Q: What is the target, and how does the starting design sit on it?

A: The target is a bacterial protein containing a calcium/calmodulin-dependent protein kinase II association domain. The binder is an antibody Fv, with VH and VL each numbered sequentially, and at first it has no reliably predicted position on the target. Every structure and binding outcome here is computed, not measured.

Q: The target sequence is MKKTFIALALFSVAAGAQASDTSCQSVTENEITSLFQQWNKGLKAKDPELMADFYAEDAVLLPTLSNEMRTNHAEIADYFSYFLKKGPQGEINERVVVLGCNKATDTGIYTFSFADGSKAQARYTYVYRFADNKWLISHHHSSVMPE

The starting design is VH: QVQLQESGPGLVAPSQSLSITCTVSGFSLSGYNVNWVRQPPGKGLEWLGMIRRRYAPKYNSALKSRLSISKDNSKSQVFLKMNSLHTDDTARYYCARDFAIALDYWGQGTTVTVSS VL: DIVLTQSPASLSASVGETVTITCRASGNIDDLLAWYQQKQGKSPQLLVYYNDDLEDGVPSRFSGSGSGTQYSLKINSLQPDDFGSYYCQHQDKPTTFGGGTKLEIK

The two are predicted to dock like this:
């Protein structure tokens, strides 16, 4: 008798006990995609400090239009003092969202339209972190399209 | 859970000063702005000013000379002070949170009556 | 300072009707407009921000629209719980509120 009492009843306890004892914020893909919309509409205020407030205090911004990484709130606000003068408005062309525990990645291709009528298409990644009852950008990379 | 609660004096004489405390929980004052809004009986909403998470306060231009807003991040408290009270300052006073959007959470408000 | 003029100042309607409340700004506010509901004896509650973004938990029968200096809040299929006062707000700081619209049961 290679009997079946496998005592695998154990697995039921282990599964229950090891299920996330979690402080993970429950989130949907739509909630994450709405963060870009808020960021994009915020551009209309033409307020560099408001734009920097979307970013975590220790966030990293790798912007398409500057060779300099921005690694704190003041440096990020400085970038937006330049970028906002162009009158930017963005549109998502392609998107993939990956949800994690108090973390999410929104990555793809977007196009910015500027007040002078020009457009720029770029690859983007936003990494979000949930803390203090809000989602903040922890990493934002924007780079030109390849040839 | 996000909460804001106002605590004020109830009754104050004209020409005196008003002090109201907003105590917050469920979020940090280093991460959010807090606004003050009042509503006279039967009237609409009037924005008084705000304390920003890391910048100087902003004030309603018509009331600026009488207002002072400050905070203590470690105590989770925001303070409103208004000098030279008039009976027209009788209102319900609210504090409300914002973060890069409109006022998403409001306290219950506290009524202040300015009367002899 | 931007002045917001709401109309009508008061409005009577029946359950099931659709109503529209308007908010006019004295200058262009670039969609930086929020809408609040205040029921009798309660604190205001955010409904809409950035002109047309619905706050979480707000029923989809509420919608914001407009641009430039002209904005509207539309409430489809009024429910008994929708009666109260409605305020628009210019989201930029220093900020201002509209004078309010009282929505009453007909």
């Amino acid at each position: 008798m290679k009997k079946t009492f496998i005592a695998l009843a154990l697995f039921s306890v282990a599964a229950g006990a090891q299920a996330s004892d979690t402080s993970c914020q429950s989130v949907t893909e739509n909630e994450i995609t709405s963060l870009f919309q808020q960021w994009n509409k915020g551009l209309k205020a033409k307020d560099p400090e408001l734009m920097a407030d979307f970013y975590a205090e220790d966030a990293v911004l790798l912007p398409t239009l500057s060779n300099e990484m921005r690694t704190n709130h003041a440096e990020i606000a400085d970038y937006f003092s330049y970028f906002l003068k162009k009158g930017p408005q963005g549109e998502i062309n392609e998107r993939v969202v990956v949800l994690g525990c108090n973390k999410a990645t929104d990555t793809g291709i977007y196009t910015f339209s500027f007040a002078d009528g020009s457009k720029a298409q770029a690859r983007y990644t936003y990494v979000y972190r949930f803390a203090d009852n809000k989602w903040l950008i922890s990493h934002h990379h924007s780079s030109v399209m390849p040839e | 859970q996000v909460q804001l609660q106002e605590s004020g004096p109830g009754l104050v004489a004209p020409s005196q000063s008003l002090s109201i405390t907003c105590t917050v929980s469920g979020f940090s004052l280093s991460g959010y702005n807090v606004n003050w809004v009042r509503q006279p009986p039967g009237k609409g909403l009037e924005w008084l000013g705000m304390i920003r998470r890391r910048y100087a306060p902003k004030y309603n231009s018509a009331l600026k000379s009488r207002l002072s807003i400050s905070k203590d991040n470690s105590k989770s408290q925001v303070f409103l002070k208004m000098n030279s009270l008039h009976t027209d300052d009788t209102a319900r006073y609210y504090c409300a949170r914002d973060f890069a959007i409109a006022l998403d959470y409001w306290g219950q408000g506290t009524t202040v009556t300015v009367s002899s | 300072d931007i002045v917001l003029t709401q109309s009508p100042a008061s409005l009577s309607a029946s359950v099931g009707e659709t109503v529209t409340i308007t908010c006019r700004a004295s200058g262009n506010i670039d969609d930086l407009l929020a809408w609040y509901q205040q029921k009798q004896g309660k604190s205001p509650q955010l409904l809409v921000y950035y002109n047309d973004d619905l706050e979480d938990g707000v029923p989809s029968r509420f919608s914001g629209s407009g641009s430039g200096t002209q904005y509207s809040l539309k409430i489809n299929s009024l429910q008994p719980d929708d009666f109260g006062s409605y305020y628009c707000q210019h989201q930029d700081k220093p900020t201002t509120f509209g004078g309010g619209t009282k929505l009453e049961i007909k």

Step 1 is VL Lys93Thr, in CDR-L3. Is it predicted to bind more strongly or more weakly than the start?

A: More weakly. A long cationic side chain becomes a short polar one, but neither version docks convincingly, so contacts cannot explain the loss.

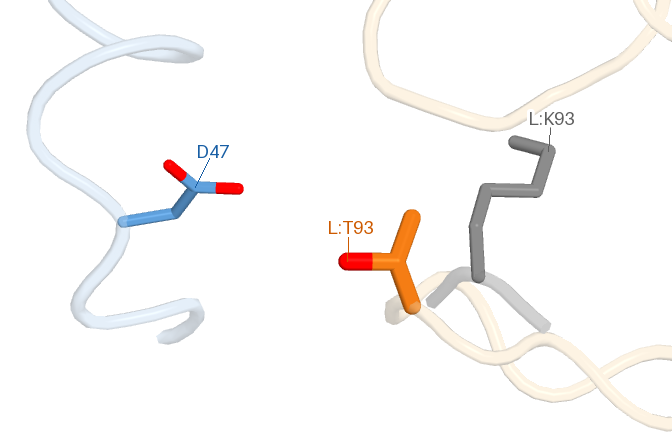
VL Lys93Thr with target Asp47; in the close-ups, old side chains are gray, new ones orange and target residues blue. Each close-up shows one of several predicted models, with close polar atoms joined by dashes; a bond that most other predictions lack is treated as absent in the text.

Q: Might step 2, VH Arg54Glu + Phe99Met, be expected to bind more poorly?

A: Yes, poorer binding is expected. A charge is reversed in CDR-H2 and an aromatic ring leaves CDR-H3. With the pose still uncertain, neither mutation can be singled out.

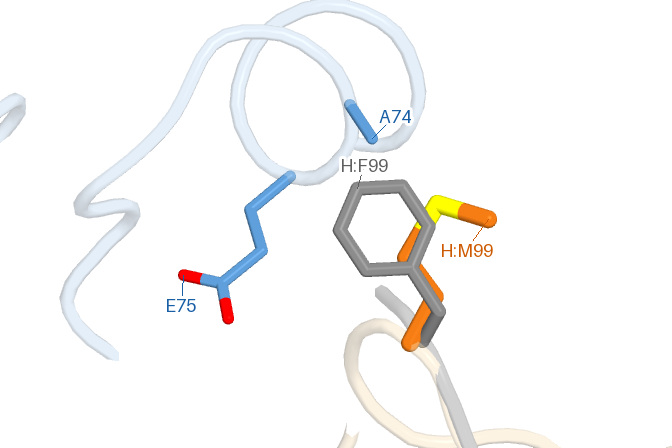
VH Phe99Met with target Ala74 and Glu75, the old binder laid onto the new pose.

Q: Is step 3, VH Gly31Thr + VL Asp53Val, predicted to be worse at binding?

A: Yes, it is worse. CDR-H1 loses a flexible glycine and CDR-L2 a negative charge, but there is no dependable interface to interpret. The start remains the running best.

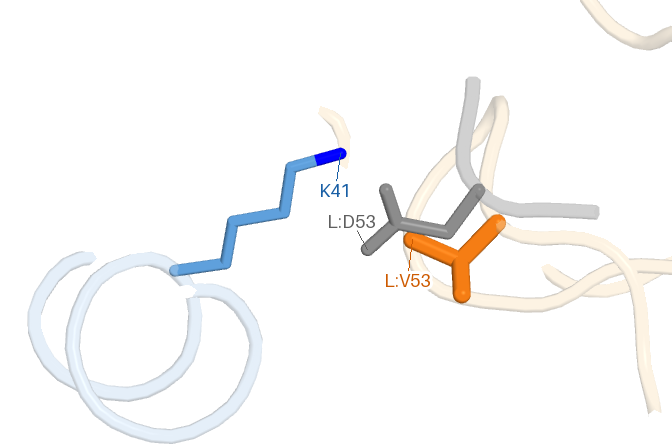
VL Asp53Val with target Lys41.

Q: Should step 4, VL Asp56Lys, be considered a downgrade?

A: No, it is a large predicted upgrade and becomes the running best. The Fv now adopts a definite pose, with this CDR-L2 lysine forming a salt bridge to Glu31 on a target helix. Replacing an acid with a base probably turns repulsion into attraction there.

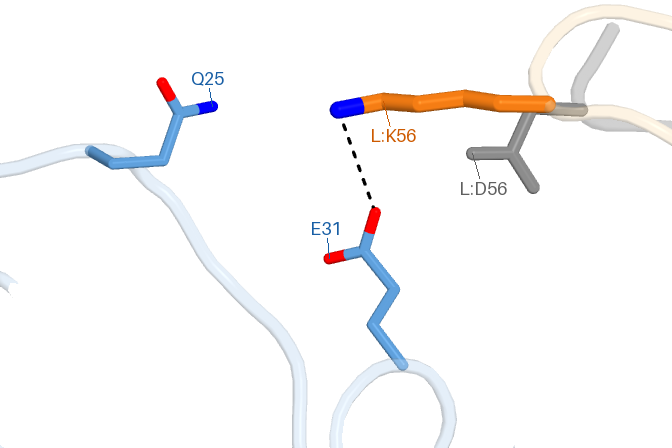
VL Asp56Lys with target Gln25 and Glu31.

Q: I need a binder at least as good as the running best. Does step 5, VH Arg54Ser + VL Lys93Thr, clear that bar?

A: It is predicted to surpass it, and both mutations are kept. VH Arg54 pairs with target Glu57 and rests against target His73, whereas the serine hydrogen-bonds to target Glu49. VL Lys93 has no stable partner, and the threonine only grazes target Asp47.

Nearby, VH Ser30 gains a hydrogen bond to target Glu57, VH Asn33 one to target Asp53, and VH Arg52 a salt bridge to target Asp47. VH Val2 and Ser28 lose contacts with the target's Asp132–Asn133 loop. The smaller residues may let VH settle against the acidic patch, though their contributions cannot be separated.

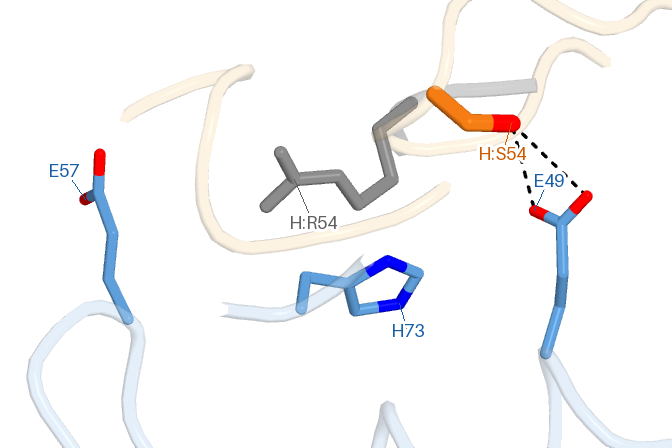
VH Arg54Ser with target Glu49, Glu57 and His73.

Q: Is step 6, VH Ile101Phe + VL Asp53Val, a stronger or weaker binder in the predictions?

A: A stronger one, and the new running best. In CDR-H3, the isoleucine lies against target Leu50, while the larger phenylalanine also reaches target Asp47. VL position 53 exchanges a salt bridge with target Lys41 for packing against target Gln38. Added nonpolar contact may outweigh the lost charge pair, but either mutation could be responsible.

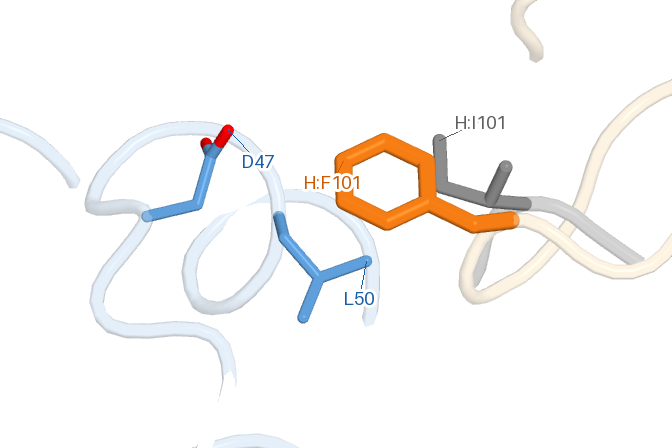
VH Ile101Phe with target Asp47 and Leu50.

Q: Might step 7, VH Phe101Tyr + Tyr105Arg, bind more poorly?

A: No, predicted binding is similar, and the running best stays. VH Tyr101 keeps the ring's packing and adds a hydrogen bond to target Asp47. At CDR-H3 position 105, however, the tyrosine packs against and hydrogen-bonds to target Asn133, which the arginine hardly reaches. VL Leu32 also leaves target Lys44, and VL Asp92 nears the like-charged target Asp47. Gains and losses may cancel.

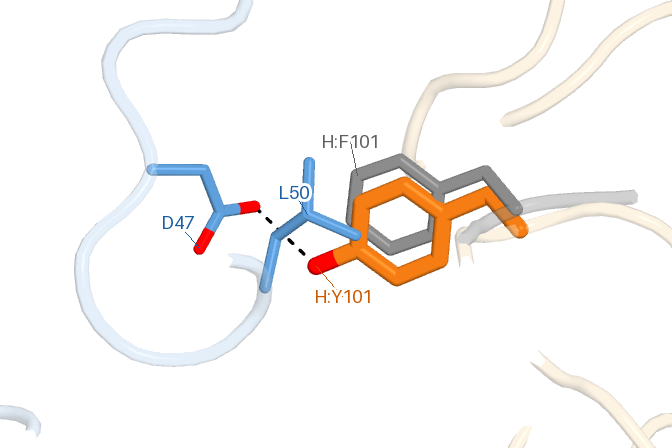
VH Phe101Tyr with target Asp47 and Leu50.

Q: Is step 8, VH Ser30Thr + VL Lys56Asp, worse at binding than the running best?

A: Yes, it is predicted to be worse. In CDR-H1, threonine preserves the serine's hydrogen bond to target Glu57. VL Asp56 puts a negative charge beside target Glu31 in place of the salt bridge. That is the likelier cause, since it undoes step 4.

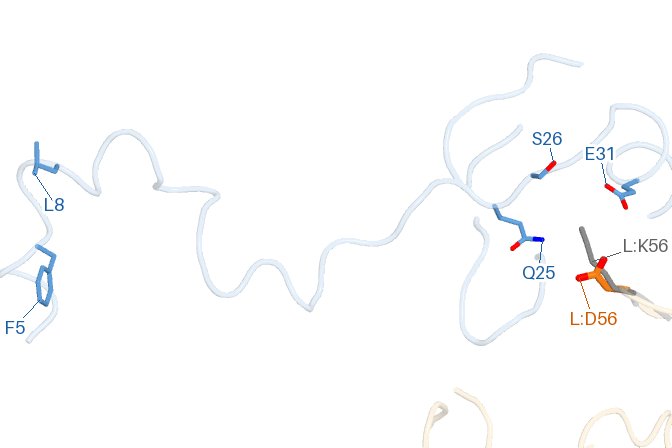
VL Lys56Asp with target Gln25, Ser26 and Glu31 among the residues drawn.

Q: Should step 9, VH Phe99Arg + Phe101Arg, count as a downgrade?

A: Yes, a large predicted downgrade. VH Phe99 nestles against target Phe54, Lys134 and Leu136, and arginine retains only Leu136. VH Arg101 still meets target Leu50 and forms salt bridges with target Asp47 and Asp53, but VH Arg52 loses its own bridge to Asp47. Hydrogen bonds from VH Ser54 and VL Tyr49 also disappear. The new charge pairs apparently cannot make up for the disturbance of a largely hydrophobic contact.

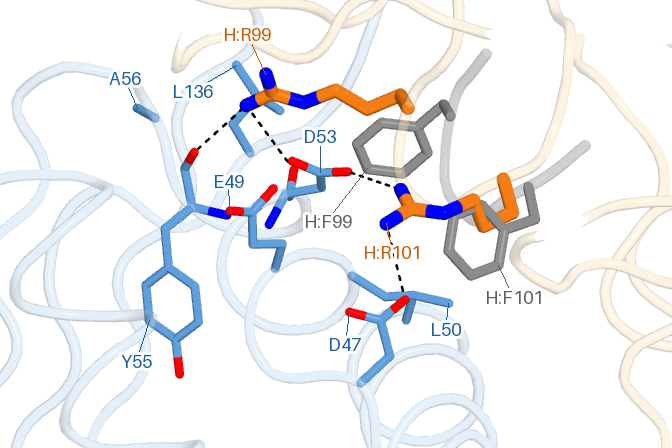
VH Phe99Arg + Phe101Arg with target Asp47, Leu50, Asp53 and Leu136 among the residues drawn.

Q: Does step 10, VH Arg52Tyr + Phe101Arg, at least equal the running best?

A: Yes, it is predicted to match it, without replacing it. In CDR-H2, Arg52 forms salt bridges with target Asp47 and Glu49; tyrosine hydrogen-bonds to the former and still packs against the latter. VH Arg101 gives up the ring's contact with target Asp47 but keeps target Leu50. Its tolerance here points toward Phe99Arg as the problem in step 9, though it does not prove it.

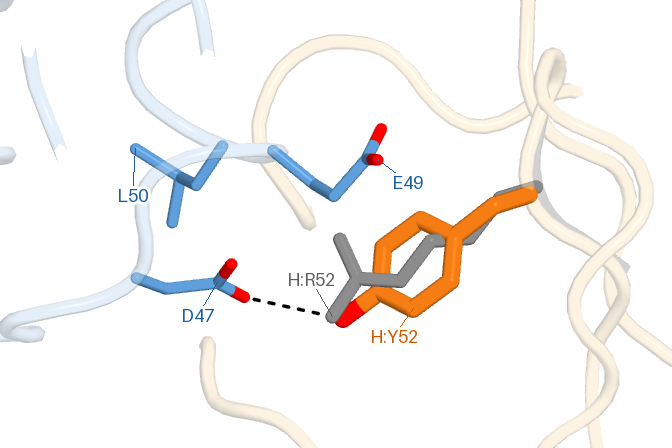
VH Arg52Tyr with target Asp47, Glu49 and Leu50.

Q: Which better describes step 11, VH Arg53Gln + VL Lys56Asp: stronger or weaker?

A: Far weaker, by prediction. VH Arg53, in CDR-H2, forms a salt bridge with target Asp53 and leans on target His73. Glutamine hydrogen-bonds to both but brings no charge, and VH Asp98 now lies close to target Asp53. VL Asp56 again faces target Glu31. Removing positive charge at separate acidic sites plausibly compounds the damage.

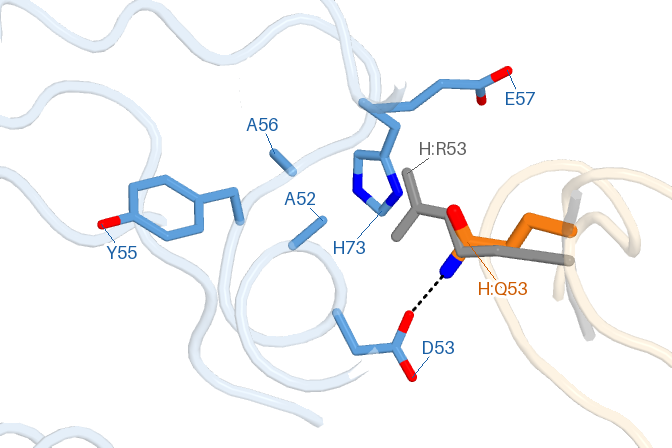
VH Arg53Gln with target Asp53, Glu57 and His73 among the residues drawn.

Q: Might step 12, VH Phe101Leu, be expected to bind more poorly?

A: No, predicted binding is similar, so phenylalanine stays. Leucine keeps the packing on target Leu50 and loses that on target Asp47, which VL Asp92 approaches. An aromatic ring seems unnecessary here, since every residue tried at this position reaches Leu50.

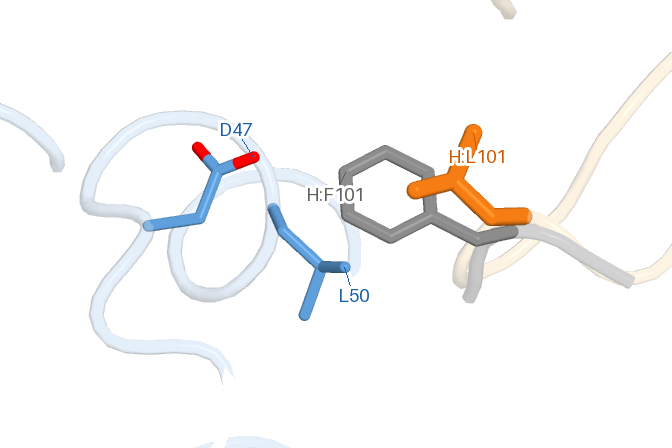
VH Phe101Leu with target Asp47 and Leu50.

Q: Is step 13, VH Arg53Thr, worse at binding?

A: Yes, the prediction is worse. The short threonine makes no lasting contact, losing both target Asp53 and His73. VH Asp98 again nears target Asp53, and VL Leu32 leaves target Lys44. This lone mutation shows that the arginine matters, probably for both its reach and its charge.

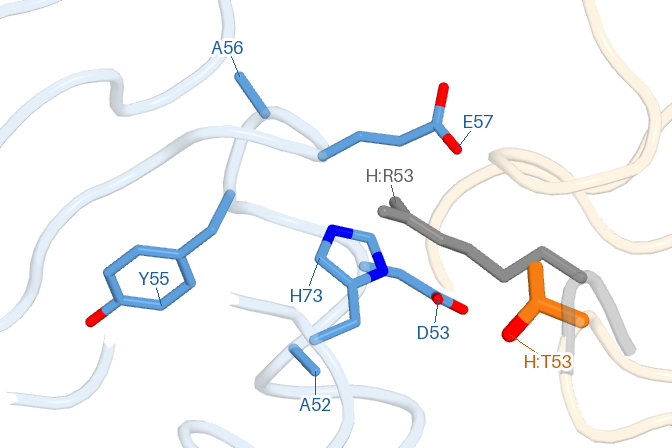
VH Arg53Thr with target Ala52, Asp53 and His73 among the residues drawn.

Q: Is step 14, VH Arg53Phe + Ala100Gly, a downgrade?

A: Yes, a large one in the predictions. The phenylalanine packs against target Glu49, Ala52 and His73 but cannot form the salt bridge to target Asp53. In CDR-H3, Ala100 touches target Phe54, while glycine only brushes target Leu50 and Asp53. Bulk seems a poor substitute for charge, and losing the alanine's methyl group may add to the cost.

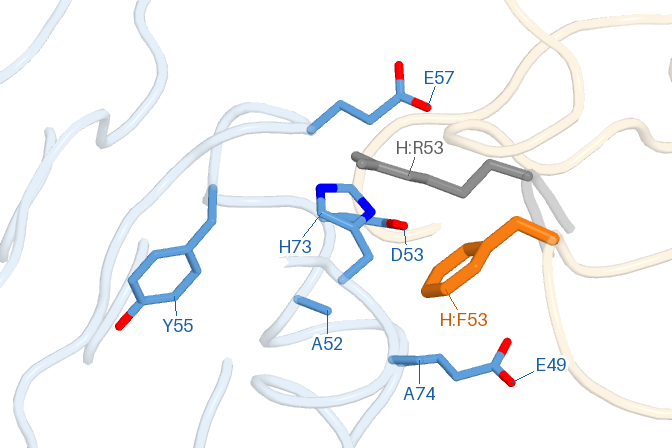
VH Arg53Phe with target Glu49, Ala52, Asp53 and His73 among the residues drawn.

Q: Does step 15, VH Arg52His + Arg53Gln, clear the bar set by the running best?

A: No, it is predicted to fall far short. Both new residues hydrogen-bond to target Asp53, and the glutamine still touches target His73, but the arginines' salt bridges to target Asp47, Glu49 and Asp53 are gone. VH Ser54 loses target Glu49, which VH Tyr55 and Lys58 engage instead. That appears too little for so acidic a patch.

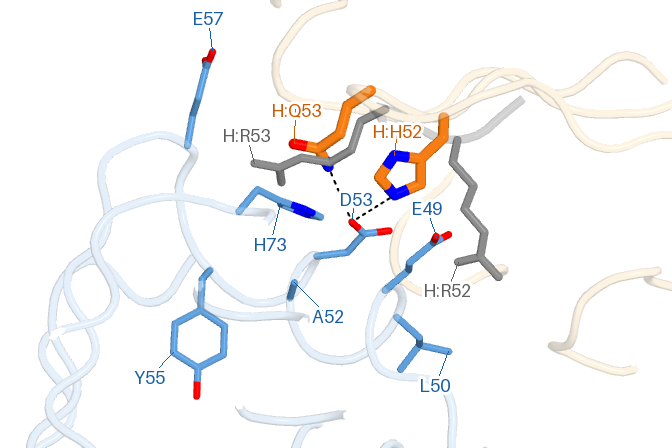
VH Arg52His + Arg53Gln with target Glu49, Asp53 and His73 among the residues drawn.

Q: Is step 16, VH Gly26Thr, stronger or weaker?

A: Neither; it is predicted to bind equivalently and is not kept. Both residues only skim target Asp132, suggesting that this CDR-H1 position lies at the rim of the interface.

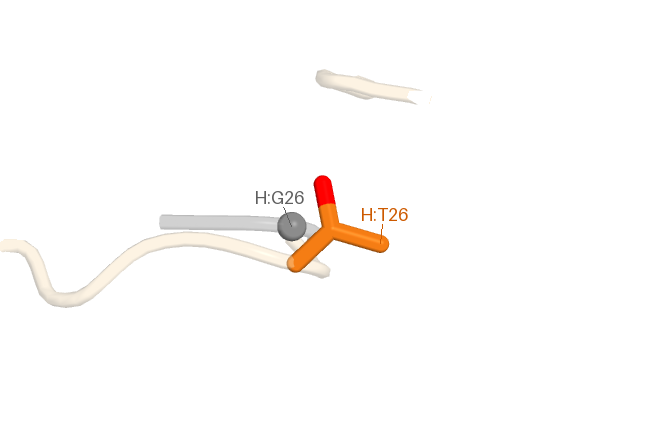
VH Gly26Thr, with no target residue close enough to be drawn.

Q: Which design is best overall?

A: The one from step 6, carrying VH Arg54Ser + Ile101Phe and VL Asp53Val + Asp56Lys + Lys93Thr. It has a confidently modelled interface and is predicted to bind far better than the start.

Its sequence is VH: QVQLQESGPGLVAPSQSLSITCTVSGFSLSGYNVNWVRQPPGKGLEWLGMIRRSYAPKYNSALKSRLSISKDNSKSQVFLKMNSLHTDDTARYYCARDFAFALDYWGQGTTVTVSS VL: DIVLTQSPASLSASVGETVTITCRASGNIDDLLAWYQQKQGKSPQLLVYYNDVLEKGVPSRFSGSGSGTQYSLKINSLQPDDFGSYYCQHQDTPTTFGGGTKLEIK

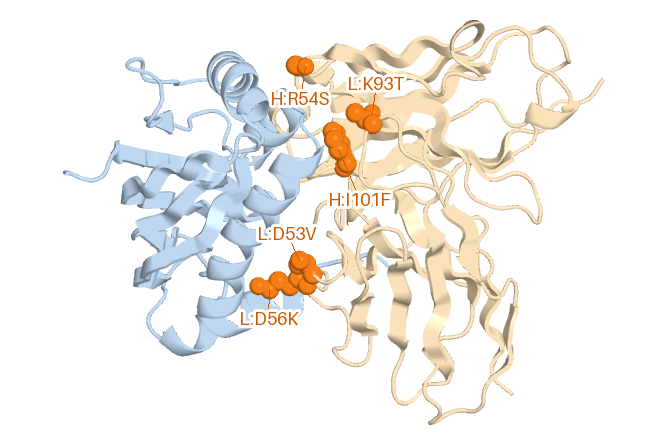
The whole final complex, with the target pale blue, the binder pale orange and side chains that differ from the start as orange spheres.

Q: What does this target want from a binder?

A: The predictions favor positive side chains facing its acids, most clearly lysine at VL 56 for target Glu31 and arginine at VH 53 for target Asp53. VH Arg52 serves target Asp47 and Glu49, although tyrosine is tolerated there alongside VH Arg101. Small polar residues at VH 30 and 54 supply neighboring hydrogen bonds.

Between these sites, they favor nonpolar packing, with VH Phe99 and Ala100 against target Phe54, and a sizable but not necessarily aromatic residue at VH 101 against target Leu50. VL Tyr49, Tyr50 and Val53 cover target Gln38, while VL Asp52 and VH Asp104 pair with target Lys41 and Lys134, respectively, though most of these are untested individually.

The predictions argue against an acid at VL 56, an uncharged residue at VH 53 and, less certainly, replacing the ring at VH 99 with a charged side chain.